# Side-chain swaps in a nanobody designed against ribosome-binding factor A

Target, bacterial ribosome-binding factor A: MADRIGKPVSQRQLRVGEMIRQSLGMIFARNEAKVPNLETNTITVTEVKMSQDLKIAKAYVLPLGGKDSELVIKKLKECSFLIRKALSKKIIMKYLPKILFAKDDSFEYAEKIENLIKQTNK

Starting nanobody (VHH): QLQLVESGGGLVQAGGSLRLSCTASGSIIKQGWFRQGPGKEREFVAVINLLYDVTYYVDSVKGRFTISRDNAKNTLYLQMNSLKSEDTAVYYCAAFARTSKYYREYWGKGTRVTVSS

This is the structural model for those sequences.
Amino acid sequence: MADRIGKPVSQRQLRVGEMIRQSLGMIFARNEAKVPNLETNTITVTEVKMSQDLKIAKAYVLPLGGKDSELVIKKLKECSFLIRKALSKKIIMKYLPKILFAKDDSFEYAEKIENLIKQTNK
Amino acid sequence: QLQLVESGGGLVQAGGSLRLSCTASGSIIKQGWFRQGPGKEREFVAVINLLYDVTYYVDSVKGRFTISRDNAKNTLYLQMNSLKSEDTAVYYCAAFARTSKYYREYWGKGTRVTVSS
């Protein structure tokens, strides 16, 4: 899988990304980060993509209840220090990456395309 | 296509018990209960995360409510004991499931629980 200008995603990026995804998933499921006014046990971490230098982890999330997802993303971004602190207790790394959060909208995009196809075919 | 069918709501006196059921028609990775009381926003109650084998409860129901599953029937239960008037709400079953390429949330229509004093 190519990164941006033909550069492939390394096996190290994939392995570190999956390790962080699993750790964040457990932290959220057990509400270990203690994000104020947010029930992280209802949030699913679907994927974590690492930058090539492994300094940035982009975590894709999907909160149960969908309509408030933008507020959830904003809250996670505001409280990323707490989440990173919880992650530091789960994995042994000398330097943890910066964690960015984004909404997983792959279902919404697939639904939009399917509805467009239905309109065309009637 | 995942469907969720809830049952078990009703009228009960304070201190009483009810058991809610939610039958799913497919594979799920987490399933749980939310509730919406009169004039309140919908709130999380309890969840079972099958991926990590974790259950979690909102503080106001800990010790009184128990979430469990019958995997053979693909049915989620919420045993509600020592019910209080503040537990009066419409209870919704929700699930996250993975289709071929993405995650999707599914919701039941809700079942009403009324706790009289």
């Amino acid at each position: 899988m190519a990164d941006r200008i033909g550069k492939p995603v390394s096996q190290r990026q994939l392995r570190v990304g999956e390790m962080i995804r699993q750790s964040l998933g457990m932290i959220f499921a057990r509400n270990e980060a203690k994000v104020p006014n947010l029930e992280t046990n209802t949030i699913t971490v679907t994927e974590v993509k690492m930058s090539q230098d492994l300094k940035i982890a982009k975590a894709y999330v999907l909160p149960l209840g969908g309509k408030d997802s933008e507020l959830v993303i904003k809250k996670l971004k505001e409280c990323s220090f707490l989440i990173r602190k919880a992650l530091s207790k789960k994995i042994i790394m000398k330097y943890l990456p910066k964690i960015l959060f984004a909404k997983d909208d792959s279902f919404e995009y697939a639904e939009k395309i399917e509805n467009l196809i239905k309109q065309t075919n009637k | 296509q995942l469907q969720l069918v809830e049952s078990g709501g009703g009228l009960v006196q304070a201190g009483g018990s009810l058991r809610l059921s939610c039958t799913a028609s497919g594979s799920i990775i987490k399933q749980g209960w939310f509730r919406q009381g009169p004039g309140k926003e919908r709130e999380f109650v309890a969840v079972i995360n099958l991926l990590y084998d974790v259950t979690y409860y909102v503080d106001s129901v800990k010790g009184r409510f128990t979430i469990s599953r019958d995997n053979a029937k693909n049915t989620l239960y919420l045993q509600m004991n020592s019910l209080k008037s503040e537990d009066t709400a419409v209870y919704y079953c929700a699930a996250f499931a993975r289709t071929s390429k993405y995650y999707r949330e599914y919701w039941g229509k809700g079942t009403r629980v009324t706790v009289s004093s």

The starting binder covers a target helix running through Gly25, Met26, Ala29 and Arg30, a loop and strand from Glu39 to Thr46, the segment from Leu62 to Gly65, and a patch around Phe107 and Ala110. All structures and effects described here come from computational prediction and scoring of the interface, and none is measured. Residues are numbered sequentially along each chain, without an antibody numbering scheme.

## The Met26 helix, the Thr46 strand and the Phe107 patch

Trial 1 makes the binder swap Tyr52Val, at a ring that lies against target Gly25 and Met26. Predicted binding is weaker than for the starting design. The variant cannot be placed reliably, but a plausible reading is that valine is too short to cover the flat helix surface that glycine leaves exposed.

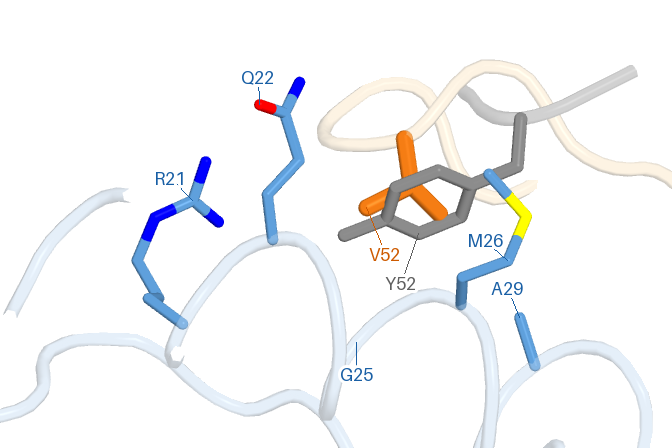
Tyr52Val beside target Gln22, Gly25 and Met26, with the old side chain in gray, the new one in orange and target residues in blue. The close-ups each come from a single predicted structure, whose polar contacts are dashed; the text counts only contacts that most of the models share.

In trial 2, Tyr103Leu replaces a binder ring that rests on target Thr46. The variant ranks far worse. With no dependable model of the complex, it can only be inferred that a branched side chain fails to supply the broad face or the hydroxyl of tyrosine.

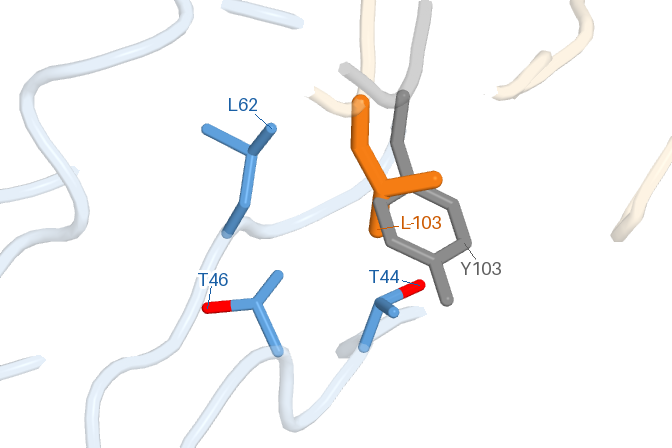
Tyr103Leu with target Thr44, Thr46 and Leu62.

Trial 3, Tyr102Trp, enlarges the neighboring ring, which touches target Ser106, Phe107 and Ala110. Predicted binding is essentially unchanged, and the swap is not kept. Tryptophan meets the same residues, while binder Phe96 loses contact with target Thr44. The extra ring area apparently finds little more to cover.

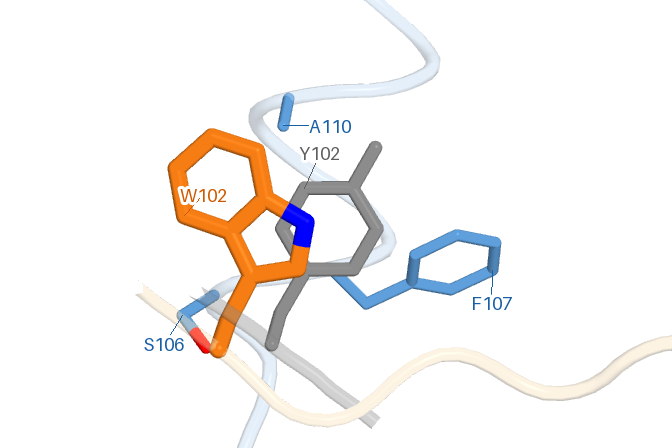
Tyr102Trp with target Ser106, Phe107 and Ala110.

## The Asn41 and Leu64 loops and their flanking surfaces

Trial 4 combines Lys30Asn and Glu105His. Binder Lys30 hydrogen bonds to target Thr44 and the backbone of Asn41 and Ile43, while binder Glu105 lies against target Leu64 and bonds to the Gly65 backbone. The pair is predicted to weaken binding greatly, and no trustworthy arrangement emerges. Disturbing both polar attachments at once may be responsible, but their shares cannot be separated.

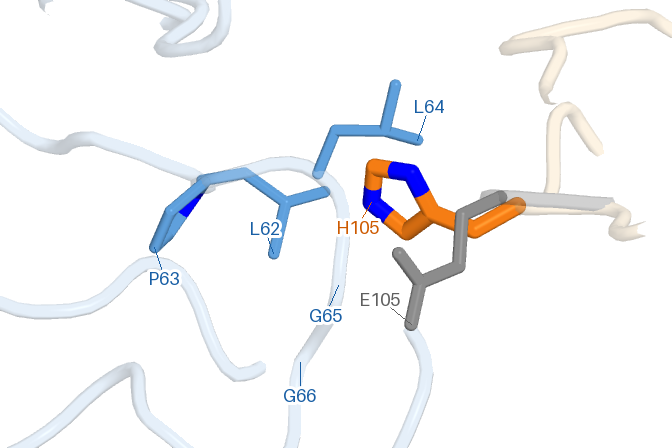
Glu105His near target Pro63, Leu64 and Gly65, with the variant laid onto the earlier design's pose.

Trial 5 applies Tyr52Arg to the binder ring over target Gly25 and Met26. The calculation strongly disfavors it and leaves the binding geometry uncertain. Arginine has the reach that valine lacks, but its charge is probably costly to bury on this largely nonpolar spot.

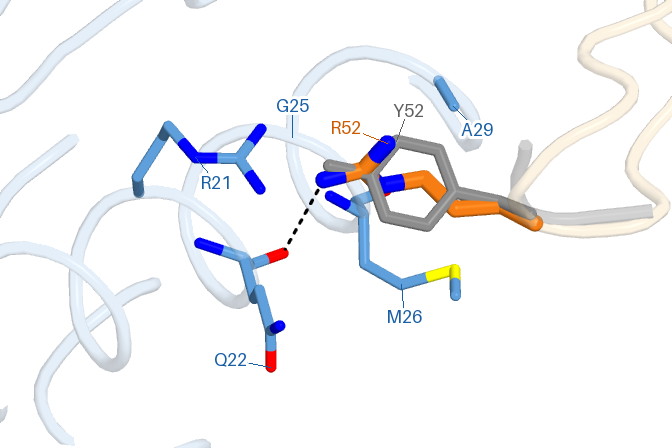
Tyr52Arg with target Arg21, Gln22, Gly25 and Met26.

With Tyr102Phe, trial 6 removes the hydroxyl from the binder ring facing target Ser106, Phe107 and Ala110. It ranks about level with the starting design, which remains the best design so far. Phenylalanine keeps Phe107 and Ala110 but not Ser106, and binder Glu105 loses its contact with target Leu64. The hydroxyl seems dispensable.

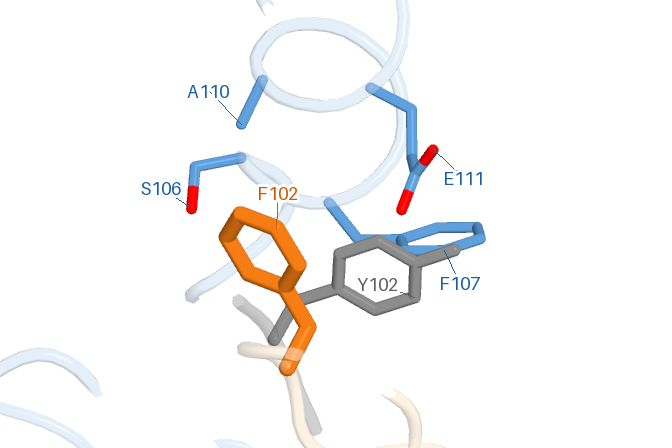
Tyr102Phe with target Ser106, Phe107 and Ala110.

Trial 7, Glu105Lys, reverses the charge of the binder residue that touches target Leu64 and bonds to the Gly65 backbone. This swap is expected to reduce affinity. Lysine still meets Leu64, but its hydrogen bond goes to the backbone of target Pro63 instead. Losing the Gly65 bond, or fitting a long cationic chain against this loop, could account for the cost.

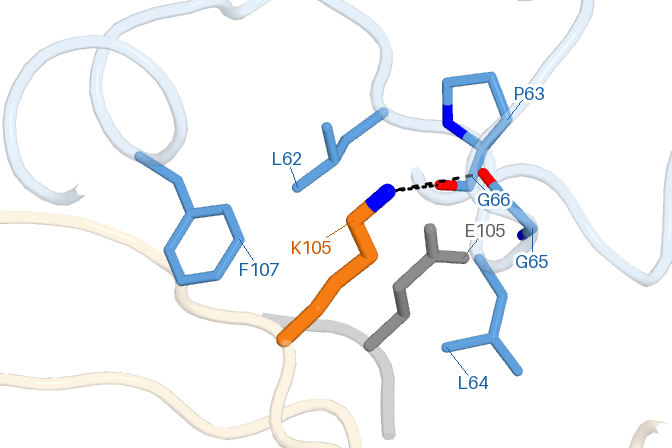
Glu105Lys with target Pro63, Leu64 and Gly65.

Trial 8 pairs Phe96Ile with Ser100Gly. Binder Phe96 sits against target Thr44 and Leu62, whereas Ser100 has no persistent partner on the target. Predicted binding is stronger, and the double variant becomes the best design so far. Ile96 contacts target Leu62 and Leu64, and Gly100 makes no lasting contact. An aliphatic side chain may nest better between the leucines, or glycine may relax the binder loop; neither swap is tested alone.

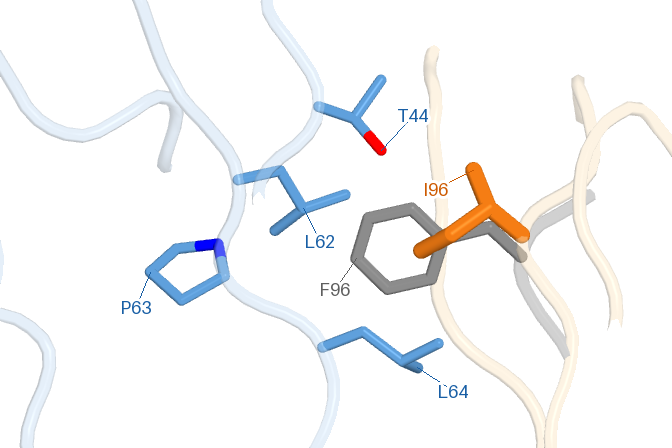
Phe96Ile with target Thr44, Leu62 and Leu64.

## The surface from Gly25 to Thr44

Trial 9 introduces Tyr56Glu where the binder tyrosine hydrogen bonds to target Asn31 and leans on both Asn31 and Asn41. The ranking hardly moves relative to the best design so far, so tyrosine stays. Glutamate retains only the Asn41 contact, which suggests that the interaction with Asn31 adds little on this polar surface.

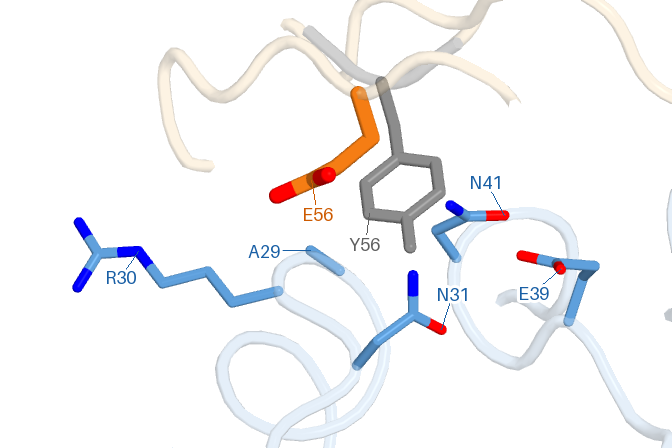
Tyr56Glu with target Arg30, Asn31, Glu39 and Asn41.

Asn49Phe and Tyr52Asp come together in trial 10. Binder Asn49 only grazes target Ala29, while Tyr52 covers target Gly25 and Met26. Predicted binding is much weaker, and the complex has no well-defined structure. A small charged residue at position 52 is a likely burden given the valine and arginine results, although the added bulk at position 49 could also contribute.

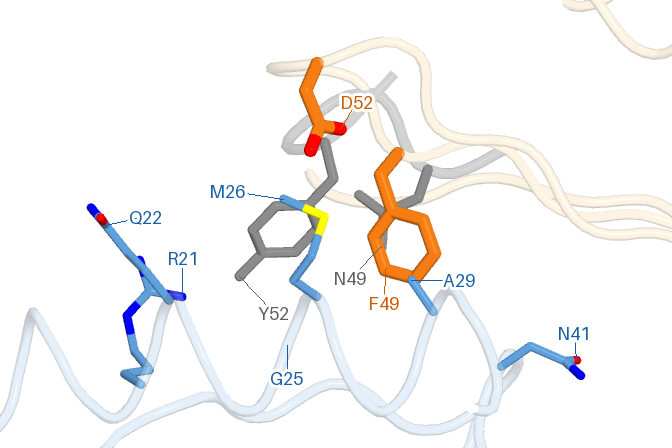
Tyr52Asp and Asn49Phe with target Gly25, Met26, Ala29 and Asn41.

Trial 11 tests Lys30Gln. In the best design so far, this binder lysine hydrogen bonds to target Thr44 and the Ile43 backbone. The swap is predicted to strengthen binding and is carried forward. Glutamine bonds to the backbone of target Asn41 and lies against Thr42 and Leu64, and binder Tyr56 gains a hydrogen bond to target Glu39. A neutral amide probably satisfies the backbone while sitting more comfortably beside leucine than a charged amine does.

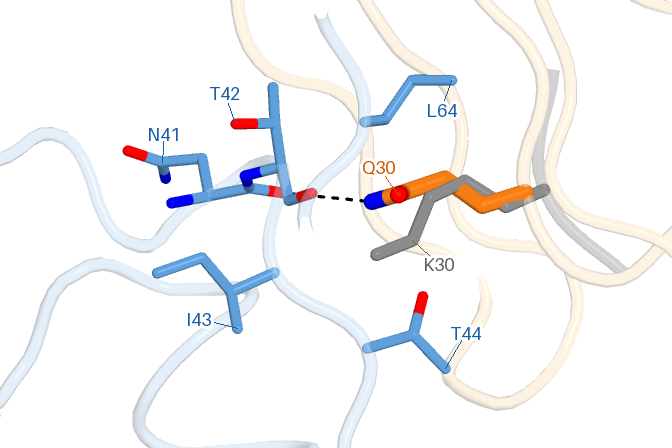
Lys30Gln with target Asn41, Thr42, Ile43, Thr44 and Leu64.

## The Pro63 to Gly66 loop, Phe107 and Ala29

Trial 12, Glu105Gln, neutralizes a binder side chain that now touches target Leu64 and bonds to the backbone of Gly65 and Gly66. Expected affinity is about the same, and glutamate is retained. Glutamine bonds to the Pro63 and Gly65 backbone and keeps Leu64, while binder Tyr103 gains contact with target Thr44. A negative charge therefore seems unnecessary here.

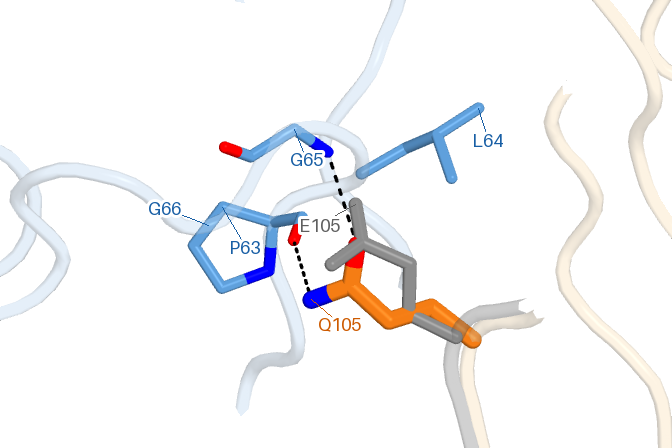
Glu105Gln with target Pro63, Leu64, Gly65 and Gly66.

Trial 13 makes the swaps Asn49Ala and Arg104Leu, at binder residues resting on target Ala29 and Phe107, respectively. The combination ranks far worse than the best design so far. Ala49 only brushes Ala29, and Leu104 still meets Phe107. Binder Gln30 gains a hydrogen bond to target Thr44, as binder Tyr56 loses its bond to target Glu39. These modest changes do not explain so large a drop, and neither swap can be singled out.

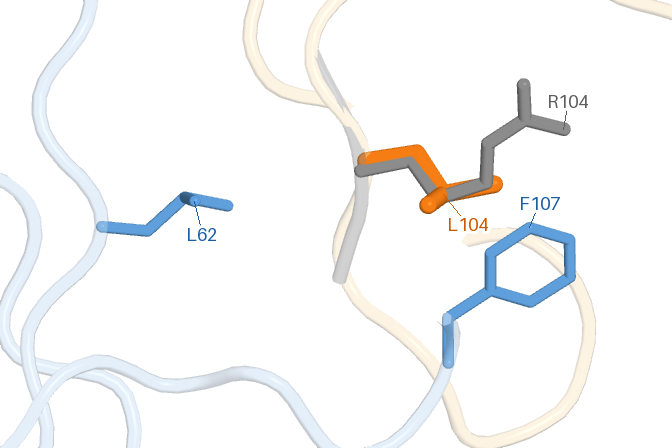
Arg104Leu with target Leu62 and Phe107.

In trial 14, Glu105Asn shortens and neutralizes the binder residue that contacts target Leu64 and the backbone of Gly65 and Gly66. The calculation favors this variant, which becomes the best design so far. Asparagine bonds to the Pro63 and Gly65 backbone and lies against both Leu64 and Gly65, and binder Val47 gains contact with target Thr42. Because glutamine has the same bonding partners without a benefit, the gain probably reflects the closer fit of a shorter amide.

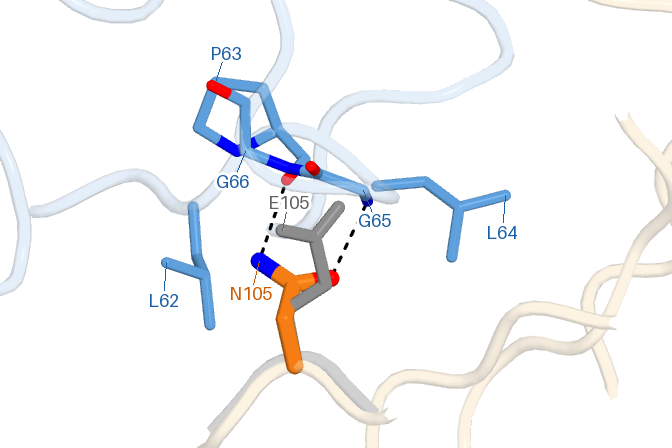
Glu105Asn with target Pro63, Leu64, Gly65 and Gly66.

Trial 15 reverses a charge through Arg104Glu, where the binder arginine lies against target Phe107. The swap is expected to enhance affinity and is kept. Glu104 has no consistent target contact, and the binder settles into a shifted position. Binder Ile29 gains contact with target Thr44, and binder Phe44 with target Glu39 and Asn41. Meanwhile, binder Val47, Tyr56 and Tyr102 lose target Thr42, Glu39 and Ala110, respectively. The benefit appears indirect, perhaps arising from the new seating.

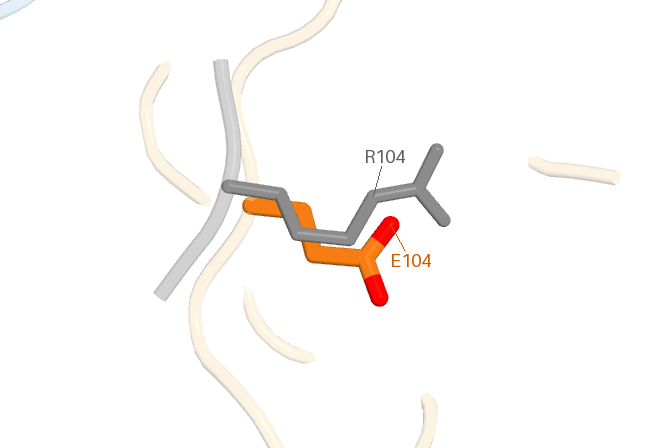
Arg104Glu with the old binder laid onto the new pose and no target residue near enough to be drawn.

## Asn31, the Leu64 loop and the Ile113 helix

Trial 16, Tyr56Phe, alters a binder ring that contacts target Arg30, Asn31 and Asn41 and hydrogen bonds to Asn31. Predicted binding shows no clear change, and the swap is not adopted. Phenylalanine touches the same residues without the hydrogen bond, and binder Tyr103 gains contact with target Glu114. As with glutamate at this position, the Asn31 bond looks expendable.

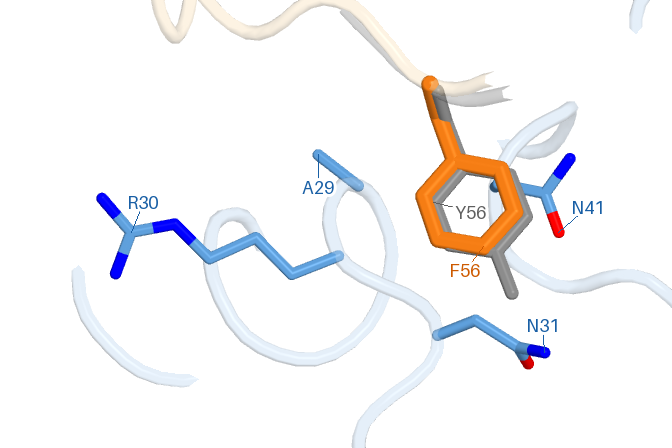
Tyr56Phe with target Arg30, Asn31 and Asn41.

Trial 17 joins Ala95Arg to Asn105Gly. Binder Ala95 is in marginal contact with target Leu64, while binder Asn105 bonds to the backbone of target Pro63 and Gly65 and rests on Leu64 and Gly65. The pair is strongly disfavored by the calculation. Both new residues merely skim this part of the target, and the binder moves. It gains contacts that include a salt bridge from its Arg42 to target Asp68, but binder Ile29 and Asn49 lose target Thr44, and binder Gln30 loses target Thr42. Removal of the amide and crowding by arginine are both possible causes.

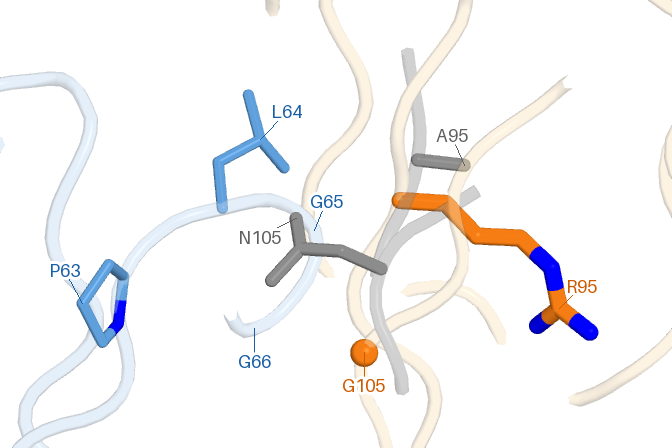
Asn105Gly and Ala95Arg with target Pro63, Leu64, Gly65 and Gly66.

Trial 18 applies Ile29Phe to a binder side chain lodged between target Thr44 and Ile113. A large loss of affinity is predicted, and isoleucine stays. Phenylalanine finds no stable contact, and the binder shifts: its Gln30 leaves target Leu64, and its Phe44 leaves target Glu39 and Asn41. New contacts from binder Val47, Asn49 and Tyr52 do not appear to compensate. The ring is probably too large for the space that isoleucine fills.

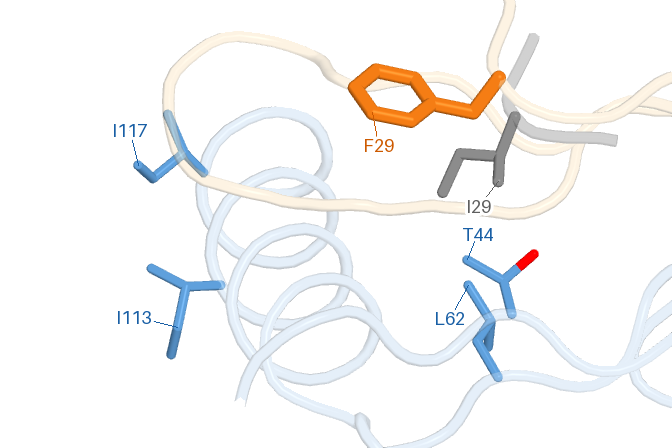
Ile29Phe with target Thr44, Leu62, Ile113 and Ile117.

## The whole interface

The overall best design is that of trial 15, which carries Lys30Gln, Phe96Ile, Ser100Gly, Arg104Glu and Glu105Asn. It ranks far better than the start, and its interface is predicted with confidence.

Final nanobody: QLQLVESGGGLVQAGGSLRLSCTASGSIIQQGWFRQGPGKEREFVAVINLLYDVTYYVDSVKGRFTISRDNAKNTLYLQMNSLKSEDTAVYYCAAIARTGKYYENYWGKGTRVTVSS

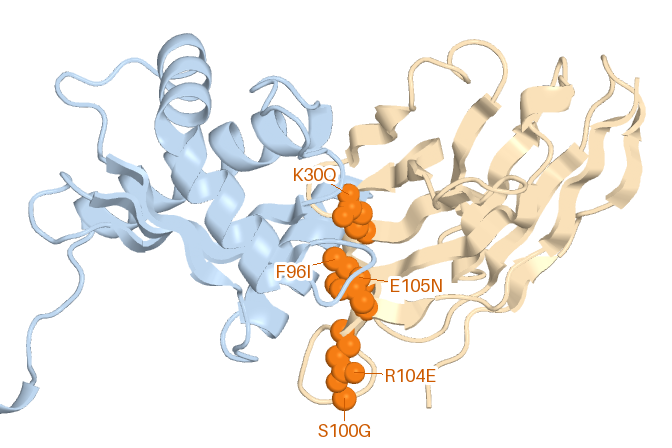
The final complex, with the target in pale blue, the binder in pale orange and the side chains that differ from the start as orange spheres.

In this model, target Leu64 is surrounded by binder Gln30, Phe34, Ala94, Ile96 and Asn105. The target helix from Ala110 to Thr120 is also engaged, with binder Leu50 and Leu51 against its Ile117 and binder Arg98 in a salt bridge with its Glu114, although no trial tests those binder positions.

The predictions favor a binder that keeps tyrosine at position 52, over target Gly25 and Met26, and at position 103, against target Leu62, Ala110 and Ile113. They favor neutral amides where the target exposes loop backbone: glutamine at 30 for Asn41, and the shorter asparagine at 105 for Pro63 and Gly65. Isoleucine suits position 29, isoleucine at 96 is favored together with glycine at 100, and glutamate is preferred to arginine at 104 despite lacking a lasting contact. Position 102 accepts each aromatic residue tried, and position 56 tolerates phenylalanine or glutamate.

The calculations disfavor small or charged residues at binder position 52, leucine at 103, lysine at 105 and a bulky ring at 29. Changes to binder Asn49 and Ala95 occur only within disfavored pairs, so keeping those residues is the cautious choice.